Antibody edits against a DUF2007 domain-containing protein

How can an antibody cover exposed leucines while also satisfying the amides, hydroxyls and charges around them? That is the problem posed by this site on a DUF2007 domain-containing protein from Chitinophagaceae.

Target sequence: MKTSFSPEIITAVKNELAQLDLSTIEVDGVDMLPSQCYHFGLEPAHVLFNTNCPDTLKEKVESILSKYTQDDESSSQ

Starting Fv: VH: QVQLQQSRAELARPGASVKMSCKASGYTFTKYIMQWVKQRPGQALEWIGYIFPFNGEIKNNQKFKDKATLTADKSSSTAYMQLSSLTSDDSAVYYCARTDGEEVYWGQGTTLTVSS VL: DIVLTQSPAILSVTPGDSVSLSCRASQSVFKNLHWYQQRSHESPRLLITYGTTLQSGIPSRFSGNGSGTDFTLNINSVETEDFGMYFCQQLDDTPWTFGGGTKLEIK

Predicted structure:
């Protein structure tokens, strides 16, 4: 991806990511919010995961982001 | 199995306060938010707000900010909503509901009647 | 606040008919919209999440479509247990508002 997300897409991604924080996850015996395990960055749109982030959470976050960053999704919808 | 057991029906006078409960079982109480919803007879549902027992976070609908106070007791796995300065407009069924955005589990509702 | 407008307010049908219920948002909620059924004197029952995802235990005659501002709940071949109220709720921005409802009643 060569450009920033539109404001509308940024809002959509943030709103979907915020839904994950309606419940906690357990990381190394500690309960925490999913958003404590990653950072959502722009230009290009990407996510940086903390070292101990569970694989199931990584998959969820990447799935959310991929809805809005792939040419196939935007062209086929 | 997830179960939300709400307190019994309440009858109150205008100007009073009531405190309703929602006791959770079948899951870890602190891991999910608990939301509260109002429904007057024959009317739509109104979202009041939620409390997250994990960290005590509260989100309120501004319409209910001065009407409803949300609390949670981790030791009894019970969420509470206190309604203050009651009027006839507060007569409704009130629901608690647990959600993670993908699933929603509802309590059976508590009926509040406010009459002189 | 995001306003959800449901139409029609009342929908009278005969069992076996197929129907569509509309929910229109005052601004885009993307796919952050849920559908509920509420029978008389019961708690709401979740049917559809995120505009299109059918919940476990809900009959396949229910389906949802739409995104953005225009959403539809479809019921193919209405059965007698389907009569009651249907509400939409958006979860895009707090307060997580509900629509006014559509009453599905027997003609």
């Amino acid at each position: 991806m060569k450009t920033s997300f539109s404001p509308e897409i940024i809002t959509a991604v943030k709103n979907e990511l915020a839904q994950l924080d309606l419940s906690t996850i357990e990381v190394d015996g500690v309960d925490m919010l999913p958003s404590q395990c990653y950072h959502f960055g722009l230009e290009p749109a990407h996510v940086l995961f903390n070292t101990n982030c569970p694989d199931t959470l990584k998959e969820k976050v990447e799935s959310i982001l991929s809805k809005y960053t792939q040419d196939d999704e935007s062209s086929s919808q | 199995q997830v179960q939300l057991q709400q307190s019994r029906a309440e009858l109150a006078r205008p100007g009073a306060s009531v405190k309703m409960s929602c006791k959770a079982s079948g899951y870890t109480f602190t891991k999910y938010i608990m939301q509260w919803v109002k429904q007057r007879p024959g009317q739509a549902l109104e979202w009041i707000g939620y409390i997250f027992p994990f960290n005590g976070e509260i989100k309120n609908n501004q319409k209910f900010k001065d009407k409803a106070t949300l609390t949670a007791d981790k030791s009894s796995s019970t969420a509470y909503m206190q309604l203050s300065s009651l009027t006839s407009d507060d007569s409704a069924v009130y629901y608690c509901a647990r959600t993670d955005g993908e699933e929603v589990y509802w309590g059976q509702g508590t009926t509040l009647t406010v009459s002189s | 606040d995001i306003v959800l407008t449901q139409s029609p307010a009342i929908l009278s049908v005969t069992p076996g008919d197929s129907v569509s219920l509309s929910c229109r948002a005052s601004q885009s909620v993307f796919k952050n919209l849920h559908w509920y059924q509420q029978r008389s004197h019961e708690s709401p029952r979740l049917l559809i999440t995120y505009g299109t995802t059918l919940q476990s235990g809900i009959p396949s005659r229910f389906s949802g479509n739409g995104s953005g501002t225009d959403f539809t709940l479809n019921i193919n071949s209405v059965e007698t247990e389907d009569f009651g109220m249907y509400f939409c709720q958006q979860l895009d921005d707090t307060p997580w508002t509900f629509g006014g409802g559509t009453k599905l009643e027997i003609k």

Every structure and binding effect here is computed, not measured. Numbering is sequential along each chain. Binder residues carry VH or VL, and unprefixed residues are the target's. Each variant is built on the incumbent, the best design so far, and compared with it.

1. VH F54 rests against T24, D31 and L33, while VL S28 grazes E8. Do VH F54->M and VL S28->I raise affinity? Result: No, predicted affinity falls sharply. No reliable binding arrangement emerges; losing the ring may matter, but the edits cannot be separated.

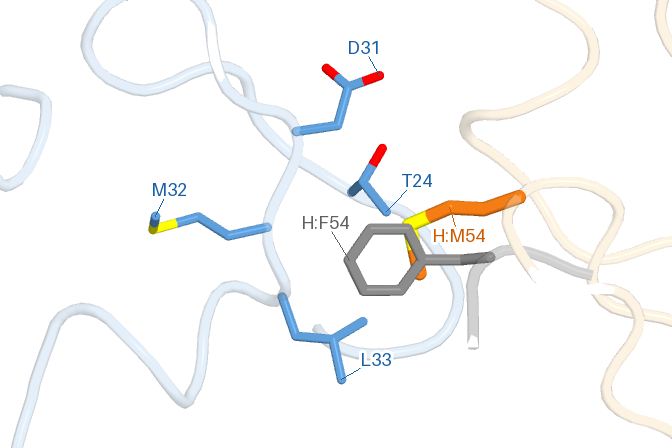
VH F54->M beside T24, D31, M32 and L33, with the old side chain gray, the new one orange and target residues blue. Only one of the repeated predictions is pictured each time, with dashes for its possible hydrogen bonds; the text follows the consensus of the predictions, so the two can differ.

2. VL F30 lies on helical E8, T11 and A12, and VL L91 makes a backbone hydrogen bond to Q19. Statement: VL F30->L with VL L91->V would impair recognition. True? Result: Not true; predicted recognition holds about steady, and the incumbent stays. The E8 contact and that hydrogen bond disappear, while VL Y50 gains packing against E16, perhaps compensating.

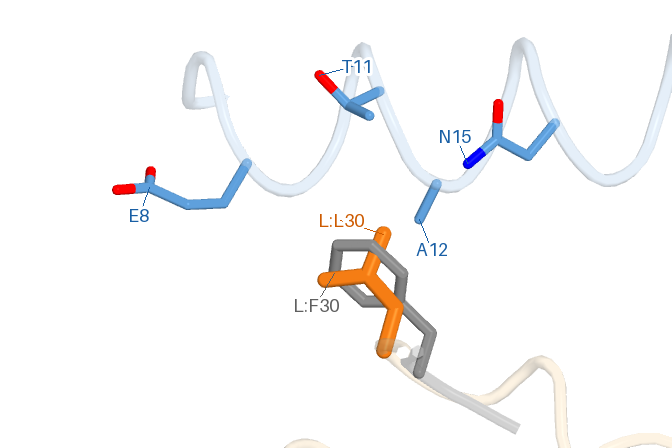
VL F30->L beside E8, T11, A12 and N15.

3. VH F54->L and VL F30->Y replace the rings covering T24, D31 and L33, and E8, T11 and A12, respectively. Should we worry about binding? Result: Yes, it is predicted to worsen greatly. The complex is too uncertain to show which edit is responsible.

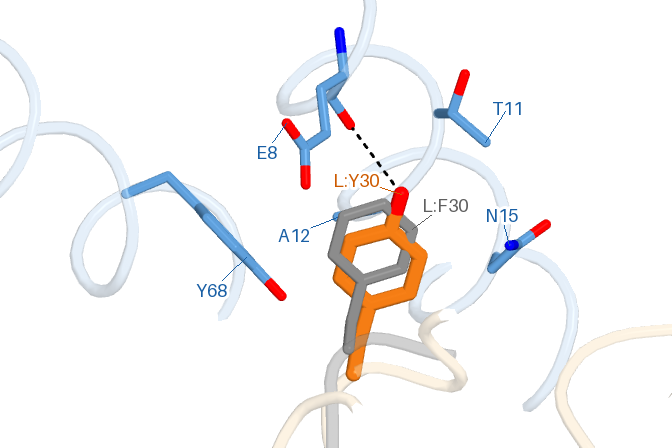
VL F30->Y beside E8, T11, A12, N15 and Y68.

4. VH Y32 leans on loop residue S23. Does the VH Y32->D variant bind less or more avidly? Result: Far less avidly, by prediction. No dependable pose is found, but a short carboxylate is probably a poor substitute for the ring's packing surface.

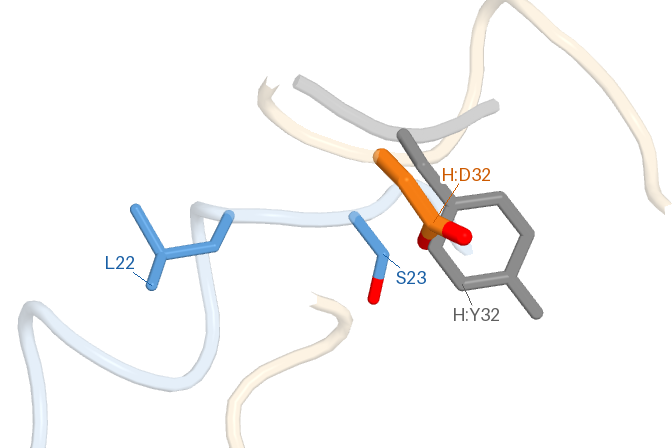
VH Y32->D beside L22 and S23.

5. VL L91 holds Q19 through a backbone hydrogen bond. Is VL L91->V alone a gain-of-affinity edit? Result: Yes, predicted affinity improves, and this variant becomes the incumbent. Valine keeps the bond and adds packing against Q19, suggesting that a shorter side chain fits better. Elsewhere, VH K31 gains a salt bridge to E26 and VL F30 loses T11. In variant 2, VL F30->L apparently cancels this benefit.

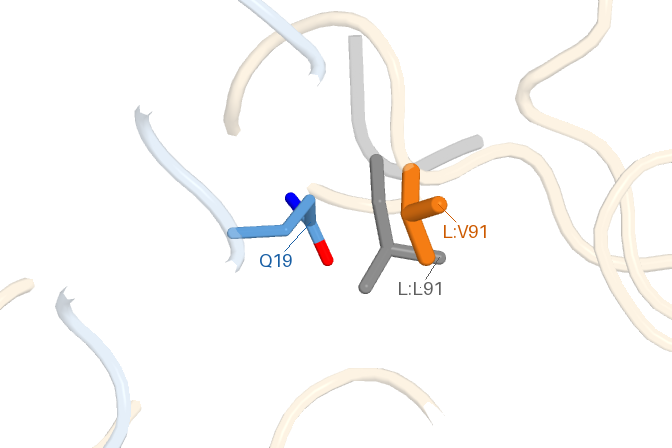
VL L91->V beside Q19.

6. VH D100, in CDR-H3, only brushes Q19, L22 and S23. Is it true that VH D100->T would impair recognition? Result: True, predicted recognition suffers. Threonine makes the same faint contacts, so they do not explain the loss.

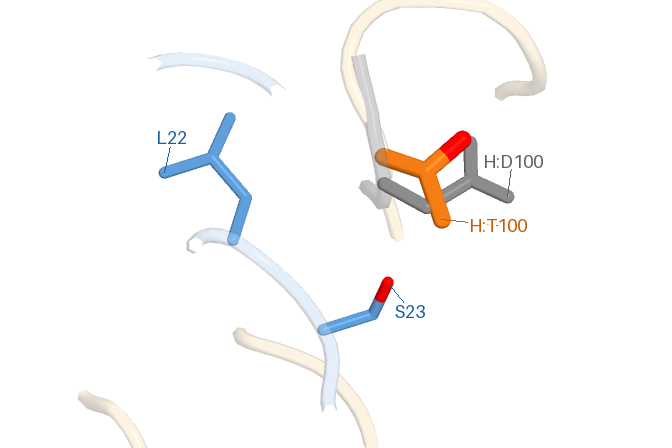
VH D100->T beside L22 and S23.

7. VH M34 has no lasting target contact, while VL F30 covers E8 and A12. Are VH M34->I and VL F30->G cause for concern? Result: Yes, predicted binding is much worse. The pose is uncertain. Glycine removes the ring from the helix, though isoleucine could also disturb the support beneath CDR-H1.

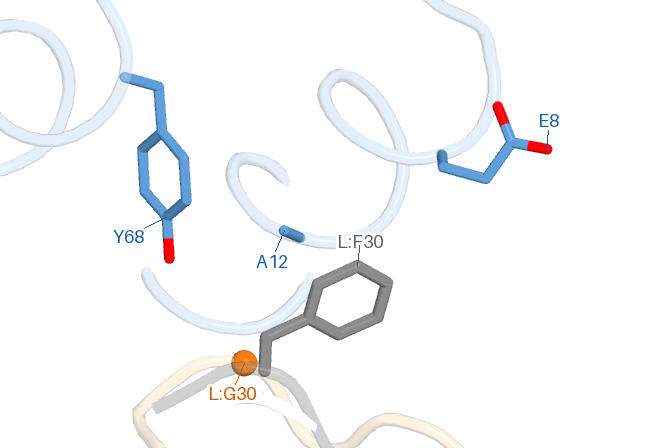
VL F30->G beside E8, A12 and Y68.

8. VH Y32 sits against S23, and VH N55 skims L33. With VH Y32->V and VH N55->T, is binding less or more avid? Result: Much less avid, as modelled. Valine still meets S23, while threonine has no steady partner. Merely touching S23 may not replace the ring, although neither edit is isolated.

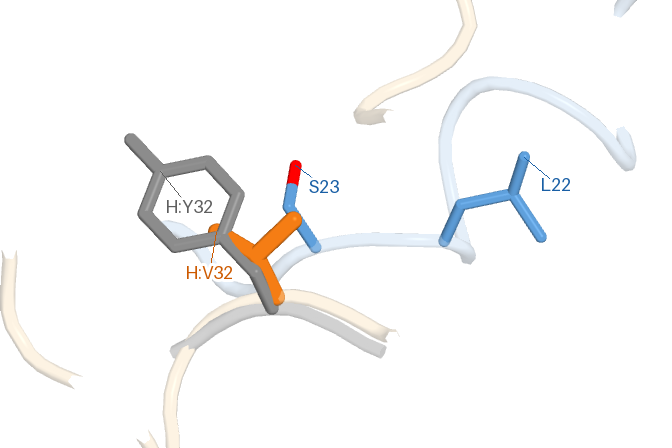
VH Y32->V beside L22 and S23.

9. VH D100 lies at the edge of contact with Q19, L22 and S23. Does VH D100->Y gain affinity? Result: No, it reduces predicted affinity. Tyrosine packs against all three and hydrogen-bonds to the Q19 backbone, and VL Y50 also bonds to Q19. However, VH K31 loses its salt bridges to E26 and D31, and VL V91 its Q19 packing. The bulky ring seems to make its contacts at the expense of others.

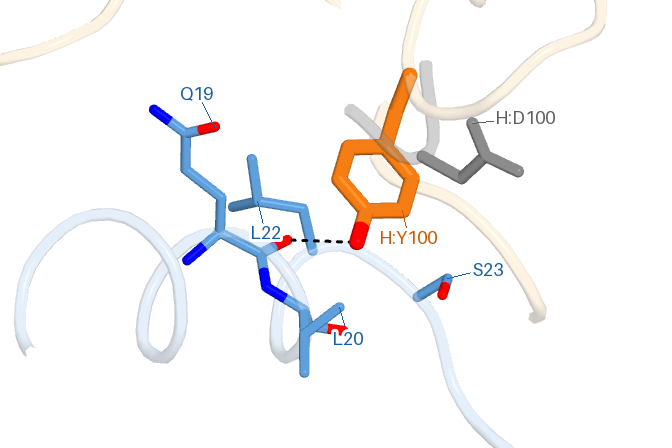
VH D100->Y beside Q19, L20, L22 and S23.

10. VL V91 meets Q19 through packing and a backbone hydrogen bond. Statement: VL V91->A would impair recognition. True? Result: Not true; computed recognition is about the same, and valine is retained. Alanine keeps only the bond, which suggests that the packing is dispensable.

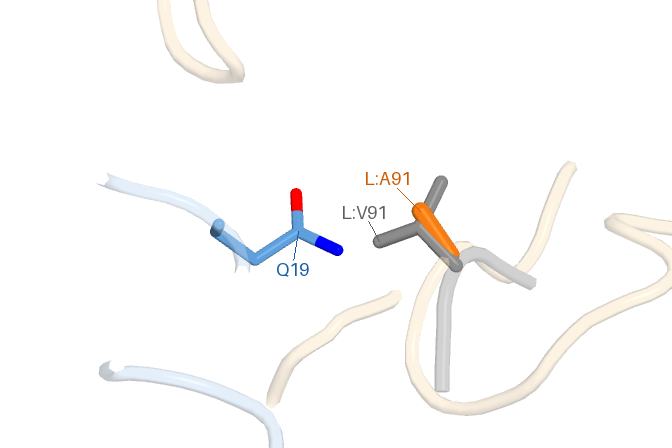
VL V91->A beside Q19.

11. VH F54 now spans T24, D31, M32 and L33. Should we fear that VH F54->Y harms binding? Result: Yes, binding is predicted to worsen. Tyrosine adds a hydrogen bond to the D31 backbone, but the M32 contact goes, as does the bridge from VH K31 to E26. Accommodating the hydroxyl may shift the ring unfavorably.

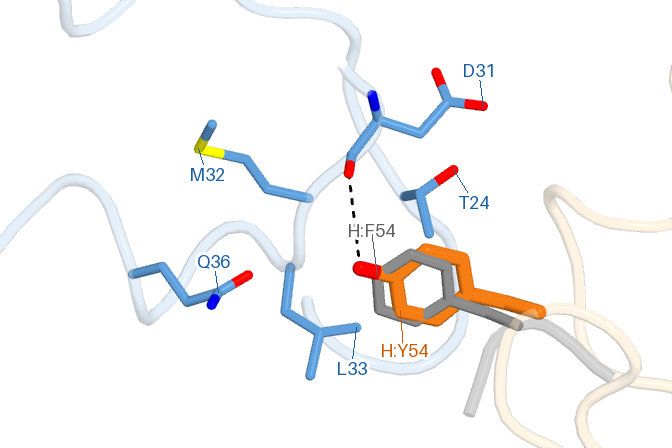
VH F54->Y beside T24, D31, M32, L33 and Q36.

12. VH K31 bonds backbone to backbone with T24 and forms salt bridges with E26 and D31. VH F52 covers L22, S23, T24 and L33. Do VH K31->Y and VH F52->I make binding less or more avid? Result: Far less avid, by prediction. No trustworthy complex is modelled; the lost charge, the lost VH F52 ring or both could be responsible.

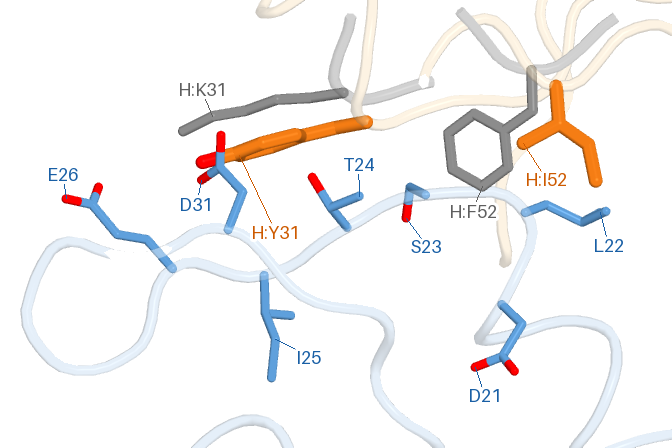
VH K31->Y and VH F52->I beside D21, L22, S23, T24, I25, E26 and D31.

13. VH G101 just reaches Q19 and L22, and VL D93 has no regular target partner. Do VH G101->D and VL D93->G increase affinity? Result: Yes, predicted affinity improves, and both edits enter the incumbent. VH D101 nestles against Q19 and L20 and forms a salt bridge with K60. VH E102 also pairs with K60, and VL F30 regains T11. Charge pairing is the likely gain, but VL G93, though not in steady contact, may contribute through loop flexibility.

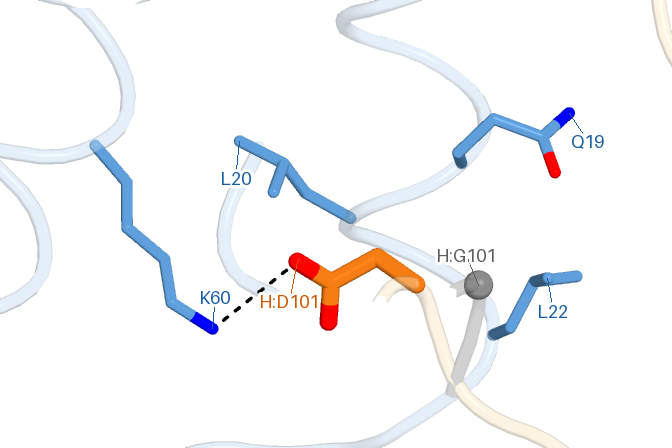
VH G101->D beside Q19, L20, L22 and K60.

14. VH Y50 presses on L22, while VH D101 engages Q19, L20 and K60. Is it true that VH Y50->I with VH D101->A would impair recognition? Result: True, predicted recognition is severely impaired. The pose is unreliable, plausibly because cover for L22 and a charge partner for K60 are removed together.

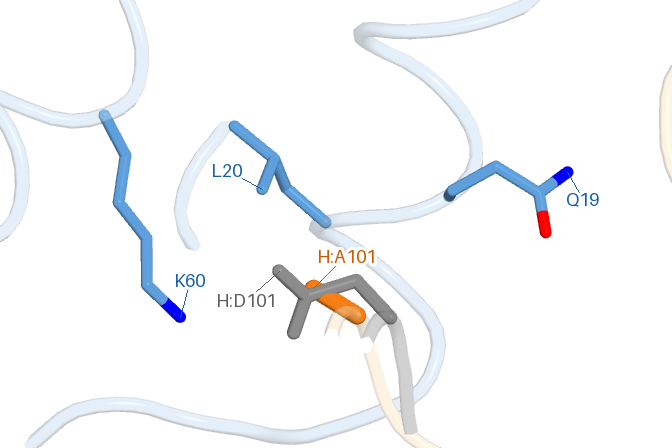
VH D101->A beside Q19, L20 and K60.

15. VH I33 holds L22 by packing and a hydrogen bond between backbones. VH F52 lies across L22, S23, T24 and L33. Should VH I33->Y with VH F52->L worry us? Result: Yes, much weaker binding is expected. No clear pose emerges; enlarging one side chain and shrinking the other may distort the pocket for L22.

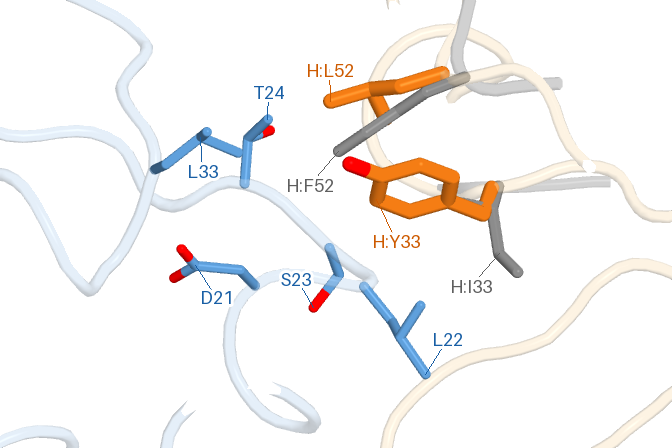
VH F52->L and VH I33->Y beside D21, L22, S23, T24 and L33.

16. VH F54 covers T24, D31, M32 and L33. Does the VH F54->N variant bind less or more avidly? Result: Far less avidly, as computed. Asparagine retains only a glancing contact with T24. Together with the methionine, leucine and tyrosine variants, this suggests that the patch prefers a broad, nonpolar ring.

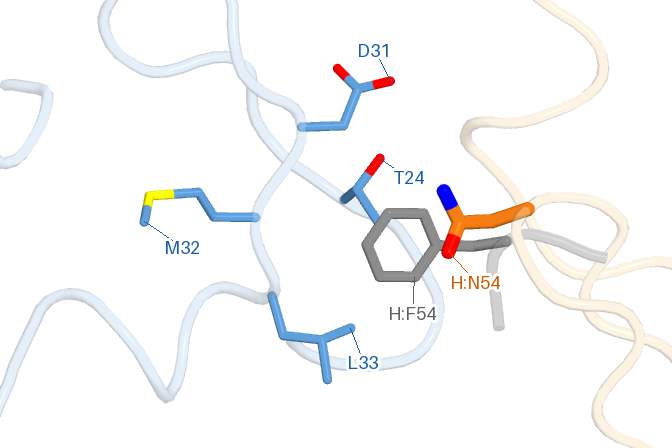
VH F54->N beside T24, D31, M32 and L33.

17. VH D100 now lightly touches just L22 and S23. Is VH D100->S a gain-of-affinity edit? Result: Yes, predicted affinity improves, making this the incumbent. The contacts are unchanged and offer no explanation. Serine may ease charge crowding beside VH D101 and VH E102 without threonine's branching or tyrosine's bulk, though those variants lack VH D101.

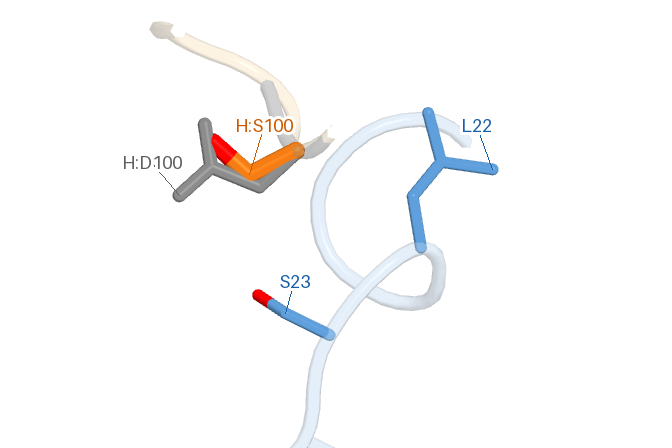
VH D100->S beside L22 and S23.

18. VH Y32 abuts S23, while VL D92 packs against N15 and hydrogen-bonds to it. Statement: VH Y32->K with VL D92->T would impair recognition. True? Result: True, predicted recognition drops steeply. Lysine still meets S23, but threonine holds N15 only by a backbone hydrogen bond. VH F54 loses M32 and VL F30 loses E8, suggesting a wider shift that either edit could cause.

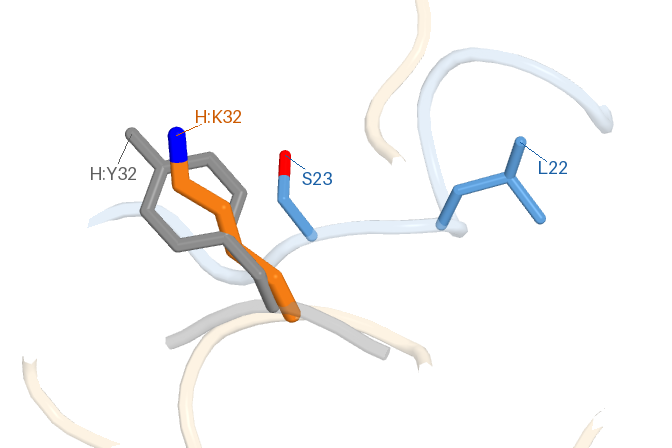
VH Y32->K beside L22 and S23.

The best design is variant 17, carrying VH D100->S, VH G101->D, VL L91->V and VL D93->G. Its interface is modelled with confidence, and it is predicted to bind far better than the starting Fv.

Final Fv: VH: QVQLQQSRAELARPGASVKMSCKASGYTFTKYIMQWVKQRPGQALEWIGYIFPFNGEIKNNQKFKDKATLTADKSSSTAYMQLSSLTSDDSAVYYCARTSDEEVYWGQGTTLTVSS VL: DIVLTQSPAILSVTPGDSVSLSCRASQSVFKNLHWYQQRSHESPRLLITYGTTLQSGIPSRFSGNGSGTDFTLNINSVETEDFGMYFCQQVDGTPWTFGGGTKLEIK

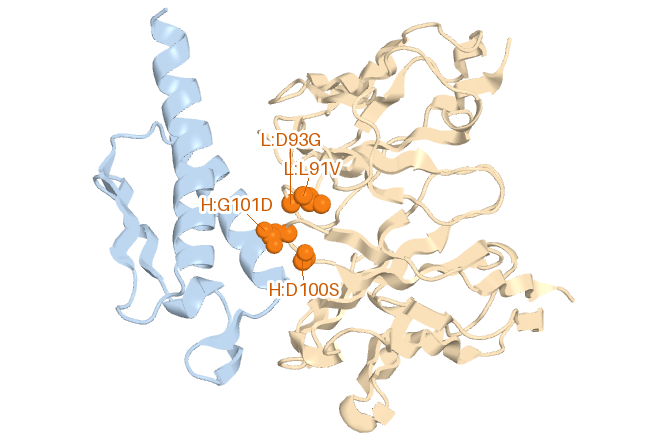
The final complex, with the target pale blue, the binder pale orange and side chains that differ from the start as orange spheres.

What does this target want? Around L22, S23, T24 and the neighboring strand, the predictions favor keeping the hydrophobic and aromatic side chains of VH Y32, VH I33, VH Y50, VH F52 and VH F54, with the untested VL W96 also covering L22. VH K31 and VH I33 supply backbone hydrogen bonds, and the lysine pairs with D31.

Along the helices, they favor a ring at VL F30, a hydrogen-bonding partner for N15 at VL D92, a compact valine or alanine at VL 91, and acids at VH 101 and VH 102 facing K60. Small, neutral serine suits VH 100.

They disfavor branching or bulk at VH 100, replacing the VH Y32 ring, and making VH F54 smaller or more polar. An added hydrogen bond is not expected to help when established packing and salt bridges are lost with it.